Biochemist: The target is a DUF4376 domain-containing protein from Salmonella enterica: EIFADLKSGKYGEVKPFTVTPEMLTAAKAAKRAQINAWRDAQENGRTTCTYNGNTYDADKQSKYRLDDVIEAGGLPDGVKWTDARNNDIALSLSDLKALKKIMVVAMAIQGGKIHERQRRMKEDVDAMTDYKTVQNYIVGWGNTNGNG

The starting nanobody, numbered sequentially along its chain, is: QVQLVESGGGSVQAGGSLRLSCAASGSTSSIKIVGWFRQAPGKEREGVAALLWKDGSTYYANSVKGRFTVSLDNAKNTVYLQMNSLKPEDTALYYCAAVGDDDDDDDGYRLKYYWGQGTQVTVSA

Structure prediction before any mutation:
């Protein structure tokens, strides 16, 4: 039975894989979604900033905690702020406010780098005409192409 | 929406000076932070200097401290980068960038980033 089925073409002929325009469009949409997920992860990650010779974490969680402490009027007596290297640093209210400004700027600078990178990756993907090239495109920092 | 247009780039010898300008237009009342980035060939874009729009506080990358000065002319909505004691390592495409509130009041979860087209600075040894 199986041999008769093969002779009659009942299982059909094997056709070459053919990419439709709709498949390319869907692959680009999927890659753009991957880029958006990468961007969101980077925006929720951390960077650092420097204040008076010490390095501090600069991320959303650190900023919220800094905002809360400033709103409370400063750190309680004897309580210190832990820097990015796990040193405990005595910070006055004035120090906390200055650190907040520096932290916000550091986060904005990192945000600018993330924004530019995700836009360049989306432009790279949008300009592609080959389905496999789109699928194989690596999302991340490593696709720098030099002077813009 | 905010539009940024850089000018003032060019070629200089090491030790020389240049002043870059960035004219901001559009919804400039929404700008919170404005500054300069640069990108050398084969490198990632890096922050150079920034200015808090509200109070004029300035911040600099360690590599340019003491040599570069960022300033703002509020009347002209123009940000300047005075670059002194230029080194070959400063050769890059310089971009003005601004960060501001979303013009809409809908989500508020994402800052708006605006970029200029870039102006080339080339420093010869």
């Amino acid at each position: 039975e199986i041999f008769a089925d093969l002779k009659s073409g009942k299982y059909g002929e094997v056709k070459p894989f053919t990419v439709t325009p709709e498949m390319l469009t869907a692959a680009k949409a999927a890659k753009r979604a991957q880029i958006n997920a990468w961007r969101d992860a980077q925006e929720n990650g951390r960077t650092t900033c420097t204040y008076n010779g010490n390095t501090y974490d600069a991320d959303k969680q650190s900023k919220y905690r800094l905002d809360d402490v400033i709103e409370a009027g400063g750190l309680p007596d004897g309580v210190k702020w832990t820097d990015a290297r796990n040193n405990d640093i005595a910070l006055s209210l004035s120090d906390l406010k200055a650190l907040k400004k520096i932290m916000v700027v550091a986060m904005a600078i990192q945000g600018g780098k993330i924004h530019e990178r995700q836009r360049r990756m989306k432009e790279d993907v949008d300009a592609m005409t080959d389905y496999k090239t789109v699928q194989n495109y690596i999302v991340g920092w490593g696709n720098t192409n030099g002077n813009g | 929406q905010v539009q940024l247009v850089e000018s003032g780039g060019g070629s200089v010898q090491a030790g020389g000076s240049l002043r870059l300008s960035c004219a901001a237009s559009g919804s400039t009342s929404s700008i919170k932070i404005v500054g300069w980035f640069r990108q050398a060939p084969g490198k990632e874009r890096e922050g150079v200097a920034a200015l808090l729009w509200k109070d004029g506080s300035t911040y600099y990358a360690n590599s340019v401290k003491g040599r570069f000065t960022v300033s703002l002319d509020n009347a002209k909505n123009t940000v300047y980068l005075q670059m002194n004691s230029l080194k070959p390592e400063d050769t890059a495409l310089y971009y003005c960038a601004a960060v501001g509130d979303d013009d809409d009041d809908d989500d508020g979860y994402r800052l708006k980033y605006y970029w200029g087209q870039g102006t080339q600075v080339t420093v010869s040894a």

Where do they meet?

Structural biologist: Mainly along the target's helix from K101 to R120. The binder's CDR2 covers the K101 end, with D55 salt-bridged to that lysine. Framework F37 and W115 lie against the target's G112, and framework R45 pairs with its E116. CDR3 touches this helix and reaches another, around the target's D40. All structures and binding effects here are computed and may be mistaken.

Biochemist: The starting design is our incumbent. Rank the binder mutation Y113M against it.

Structural biologist: The incumbent is predicted to bind far more strongly. Y113, in CDR3, rests on the target's G111, G112 and H115, whereas the methionine variant has no reliable pose. Glycines leave a flat patch on a helix, which probably suits a ring better than a flexible chain.

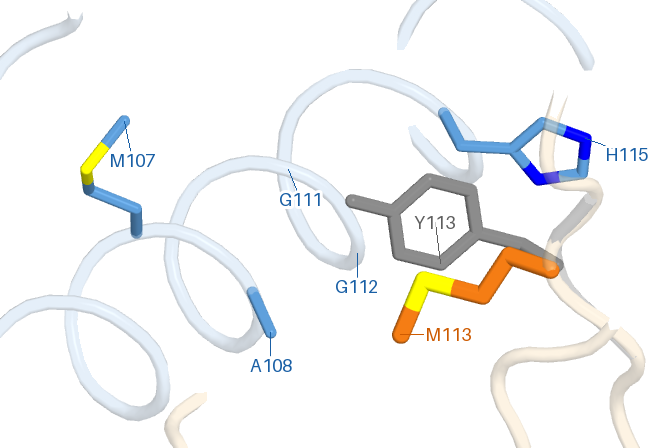
Y113M is overlaid on the earlier pose near the target's G111, G112 and H115, with the old side chain gray, the new one orange and target residues blue. These views use one predicted model apiece and draw its polar contacts as dashes; the discussion ignores those that don't recur across predictions.

Biochemist: Predict the consequence of Y59H for target engagement.

Structural biologist: Probably much weaker engagement. Y59, in CDR2, lies against the target's I102 and V105. With histidine the model cannot place the binder confidently, perhaps because the smaller, more polar ring covers those hydrophobic residues poorly.

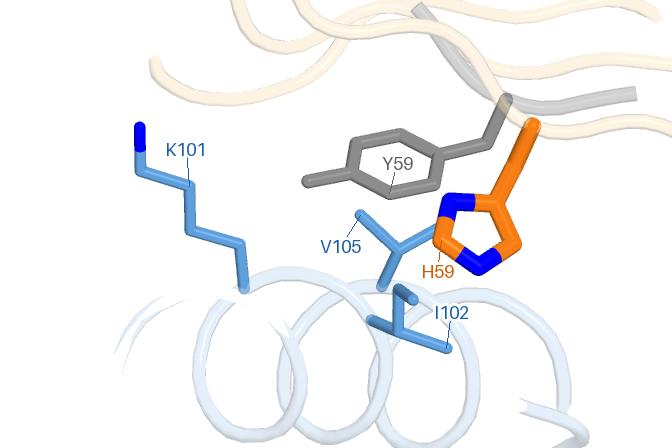
Y59H is shown with the target's K101, I102 and V105.

Biochemist: Tell me if R110M compromises binding.

Structural biologist: Yes, severely, according to the prediction. R110, in CDR3, forms salt bridges with the target's D40 and E43, despite the positive R39 nearby. Methionine is long but uncharged, and the pose becomes uncertain, which suggests the charge matters.

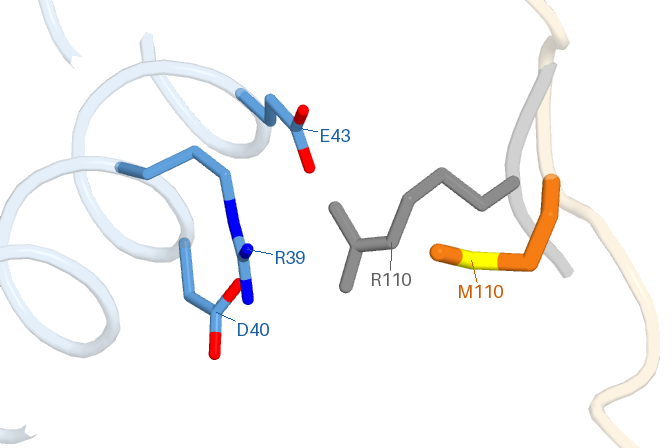
R110M is overlaid on the earlier pose beside the target's R39, D40 and E43.

Biochemist: Which binds more strongly, Y113F or the incumbent?

Structural biologist: The incumbent, by a wide predicted margin. Phenylalanine keeps the ring that lies over the target's G111, G112 and H115, yet gives no dependable pose. So a ring alone seems insufficient. The hydroxyl apparently matters, though the starting contacts don't show why.

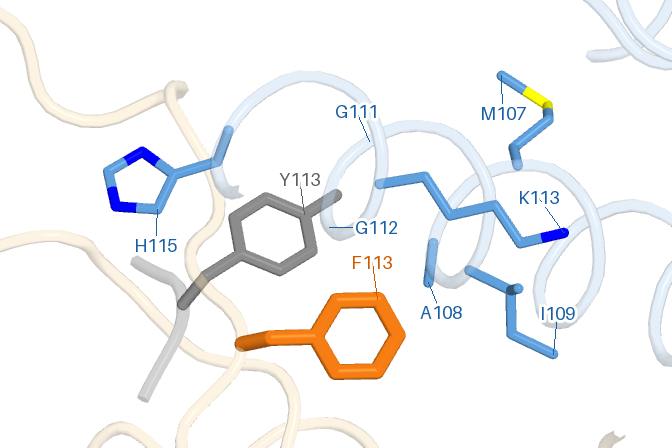
Y113F is shown with target residues including G111, G112 and H115.

Biochemist: What do you expect of L52D?

Structural biologist: Probably far weaker engagement. L52, in CDR2, nestles against the target's K101 and V105, and the variant has no convincing placement. Aspartate could in principle pair with lysine, but here it likely puts a charge where nonpolar packing is needed.

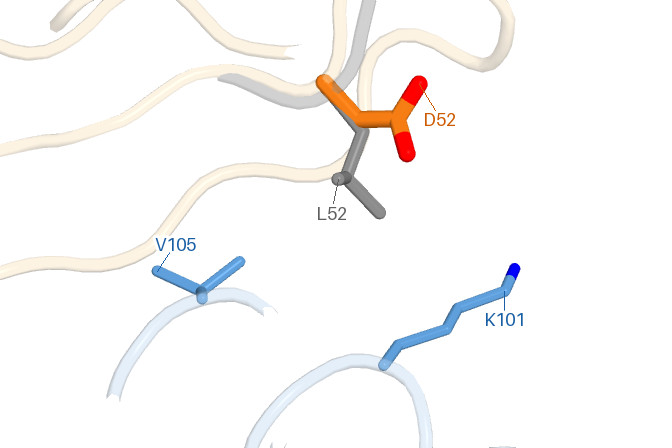
L52D is overlaid on the earlier pose next to the target's K101 and V105.

Biochemist: Does L52V compromise binding?

Structural biologist: Yes, predicted binding falls sharply. Valine is still hydrophobic, but the binding arrangement is again unresolved. Being shorter, it may not reach the target's K101 and V105 as leucine does.

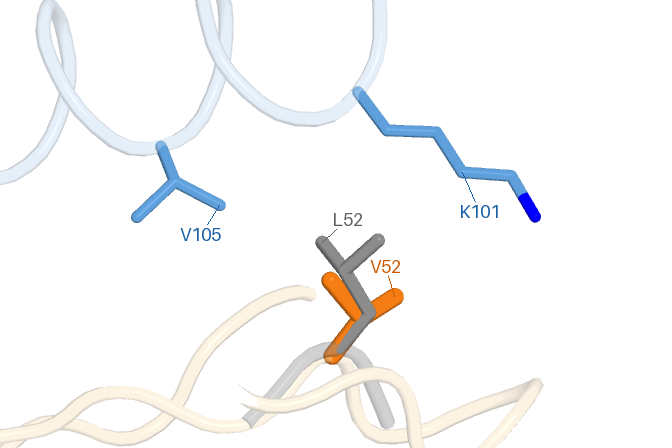
L52V is overlaid on the earlier pose with the target's K101 and V105.

Biochemist: Rank L111Y against the incumbent.

Structural biologist: The incumbent is predicted to be much stronger. L111, in CDR3, has no persistent target contact in this design, yet tyrosine leaves the pose in doubt. The contacts don't account for that.

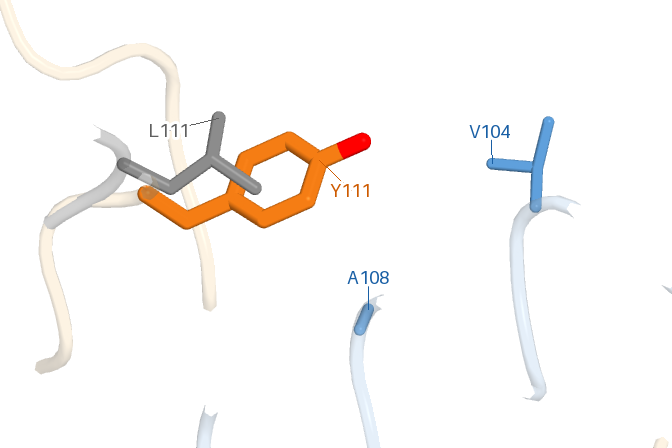
L111Y is shown near the target's V104 and A108.

Biochemist: Predict the consequence of A50S.

Structural biologist: Probably much weaker engagement. A50, in CDR2, only grazes the target's V105, and serine yields no trustworthy pose. A hydroxyl may be unwelcome beside that valine, but so light a contact hardly explains the size of the loss.

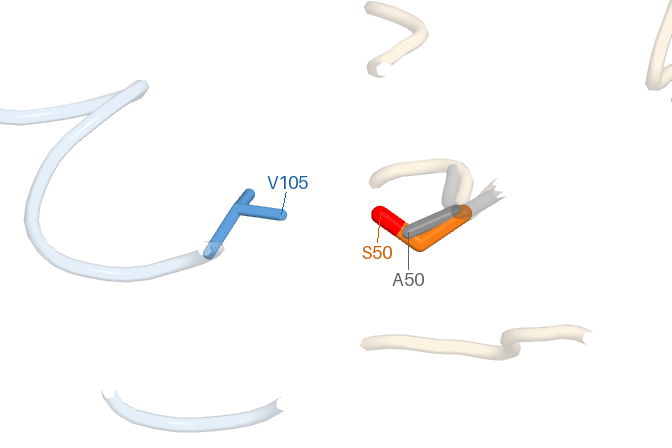
A50S is overlaid on the earlier pose near the target's V105.

Biochemist: Tell me if R110T compromises binding.

Structural biologist: Yes, the modelled loss is large. Threonine is short and neutral, so it cannot reproduce the salt bridges to the target's D40 and E43, and no firm pose emerges. Together with methionine, it points to a need for positive charge.

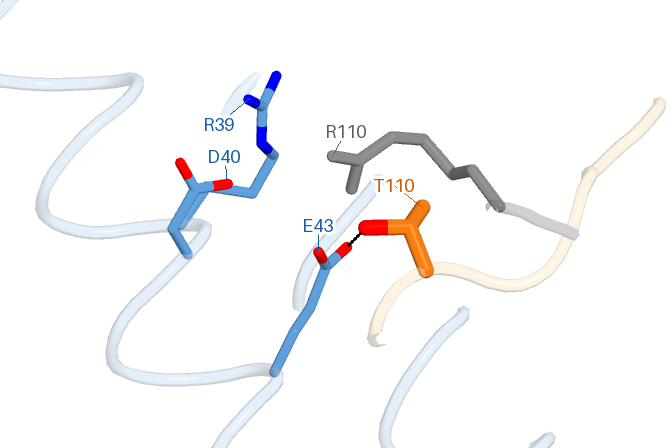
R110T is shown with the target's R39, D40 and E43.

Biochemist: How does L52F rank against the incumbent?

Structural biologist: Far below it in predicted binding. Phenylalanine keeps leucine's contacts with the target's K101 and V105 and adds V104. Elsewhere, the binder's E44 gains a salt bridge to the target's K113, and its S57 a hydrogen bond to K101. Those gains don't explain the loss, though the three substitutions together suggest that leucine's size and shape matter.

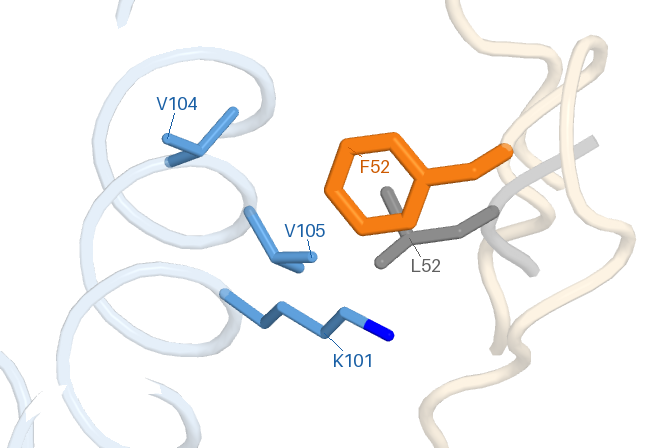
L52F is shown against the target's K101, V104 and V105.

Biochemist: What should Y59S do to engagement?

Structural biologist: Probably weaken it greatly. Serine removes the ring that covers the target's I102 and V105, and the binder has no settled position. As with histidine, lost hydrophobic coverage is the likely cause.

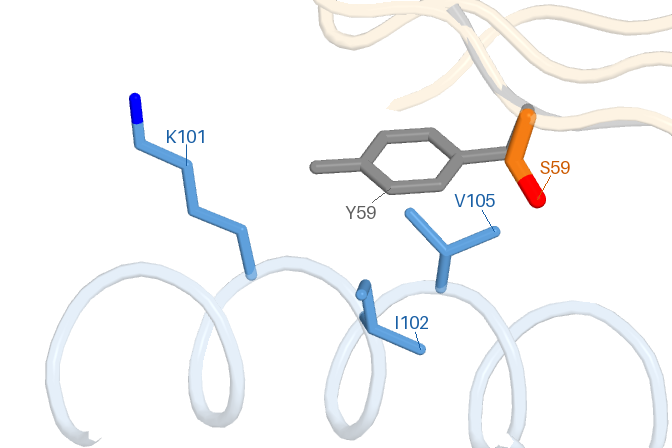
Y59S is overlaid on the earlier pose by the target's K101, I102 and V105.

Biochemist: Is binding compromised by S57D?

Structural biologist: No, it is predicted to stay about the same. S57, in CDR2, just brushes the target's K101, and aspartate makes a salt bridge there. That brings no clear benefit in this design, so the starting sequence remains the incumbent.

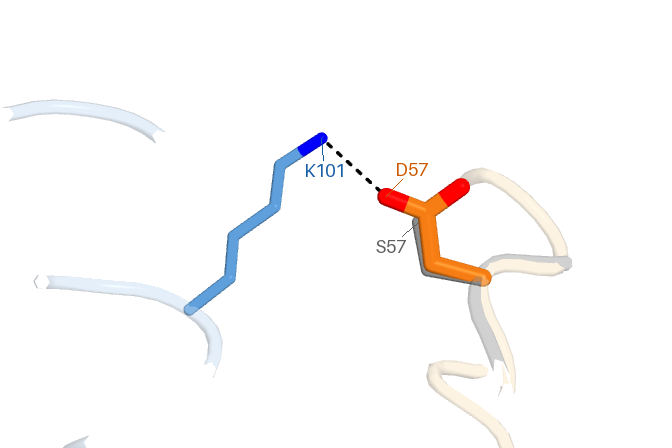
S57D is shown beside the target's K101.

Biochemist: Rank Y109F against the incumbent.

Structural biologist: The variant appears stronger in the prediction and becomes the incumbent. Neither residue at this CDR3 position touches the target steadily. The only new contact places the binder's R45 near the target's R119, a like-charge pairing, so the contacts don't explain the gain.

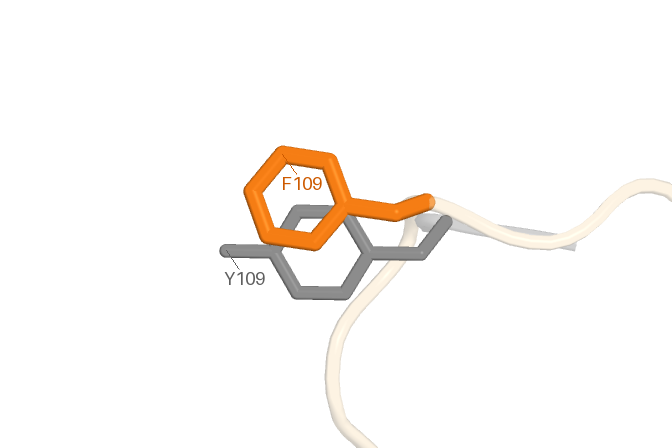
Y109F is shown with no target residue close enough to be drawn.

Biochemist: Predict the consequence of S57K on that background.

Structural biologist: Probably much weaker engagement. Serine's glancing contact with the target's K101 gives way to an uncertain pose. Repulsion between the two lysines is a plausible reason, since aspartate is tolerated here.

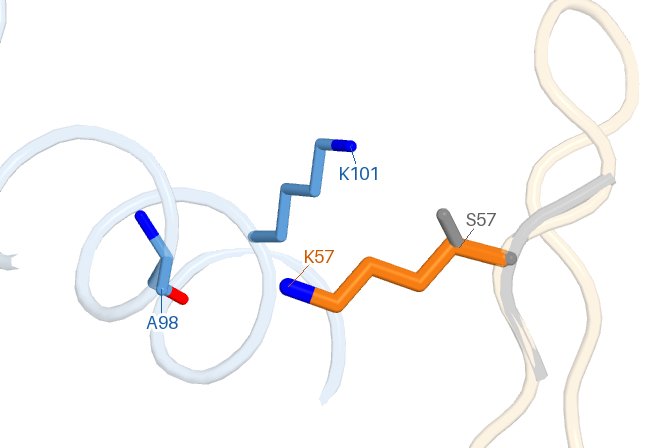
S57K is overlaid on the earlier pose near the target's A98 and K101.

Biochemist: Tell me if S57D compromises binding with Y109F present.

Structural biologist: It doesn't; it is predicted to strengthen it, making Y109F+S57D the incumbent. Aspartate again turns a faint contact with the target's K101 into a salt bridge, and the binder's Y113 gains a hydrogen bond to the backbone of the target's G112. The same mutation was neutral earlier, so its value may depend on the surrounding design.

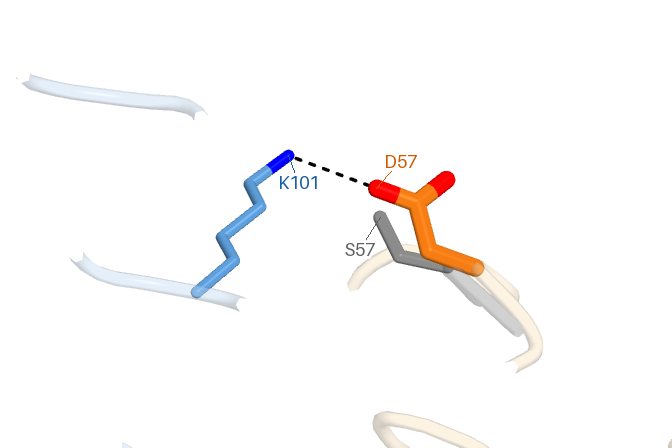
S57D is shown with the target's K101 on the Y109F background.

Biochemist: Rank L111F against the incumbent.

Structural biologist: The variant is predicted to be stronger, and the mutation is kept. In the incumbent, L111 rests on the target's A108, and phenylalanine extends that contact to V104 and M107. Broader nonpolar packing probably helps. Tyrosine may have fared poorly because its hydroxyl doesn't suit this patch, but it was tried on the starting design, so the comparison is imperfect.

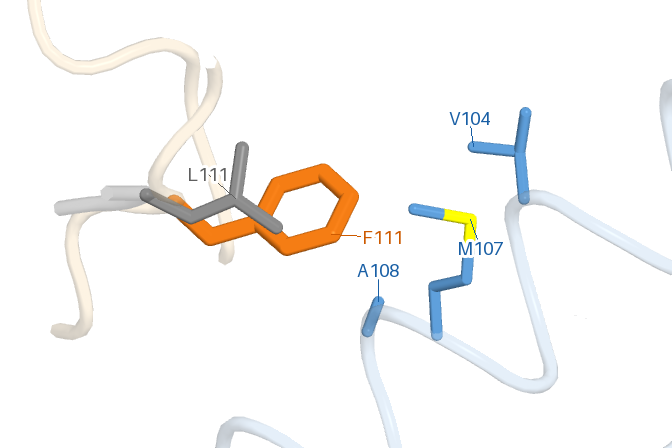
L111F is shown against the target's V104, M107 and A108.

Biochemist: Predict the consequence of K54S.

Structural biologist: Probably no real change in engagement. Neither lysine nor serine at this CDR2 position makes lasting contact with the target, which fits that outcome. The incumbent keeps K54.

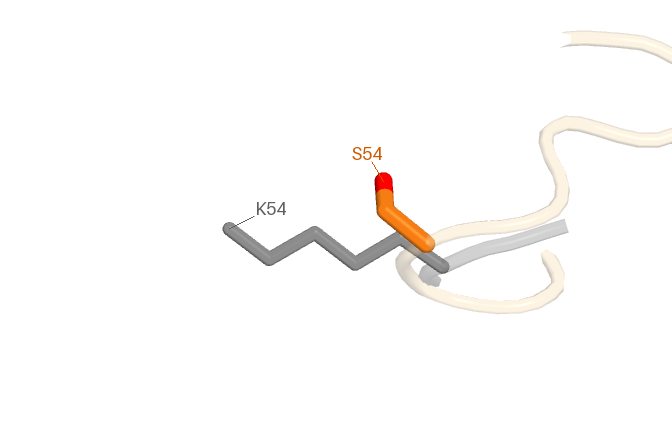
K54S is shown with no target residue near enough to be drawn.

Biochemist: Which design is best overall?

Structural biologist: S57D+Y109F+L111F, which has a confidently modelled interface and is predicted to bind far better than the start. Here the binder's F109 does touch the target's M107, and its Y113 hydrogen-bonds to the backbone of A108 as well as G112. The sequence is: QVQLVESGGGSVQAGGSLRLSCAASGSTSSIKIVGWFRQAPGKEREGVAALLWKDGDTYYANSVKGRFTVSLDNAKNTVYLQMNSLKPEDTALYYCAAVGDDDDDDDGFRFKYYWGQGTQVTVSA

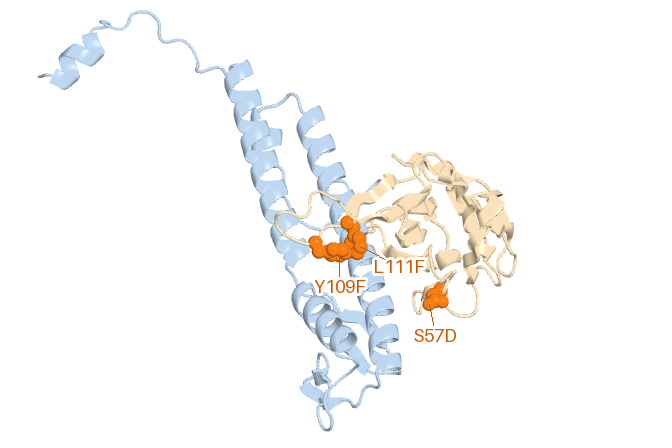
The final complex has the target in pale blue and the binder in pale orange, with the side chains changed by S57D+Y109F+L111F as orange spheres.

Biochemist: What does this target want from a binder?

Structural biologist: The predictions favor nonpolar coverage of its helix, flanked by matched charges. On the binder, that means leucine at 52 and tyrosine at 59 over the target's V105 and its neighbors, phenylalanines at 109 and 111 around M107, and tyrosine at 113 over G111, G112 and H115. They also favor the binder's R110 facing the target's D40 and E43, and an aspartate at 57 joining D55 at the target's K101. Framework F37, R45 and W115 contribute contacts too, though no trial tests them.

In the binder, the predictions argue against removing the charge at 110, putting a positive one at 57, resizing or charging L52, and shrinking Y59. Hydroxyls also call for care: on the starting design, losing the one at 113 or introducing serine at 50 or tyrosine at 111 is predicted to cost heavily.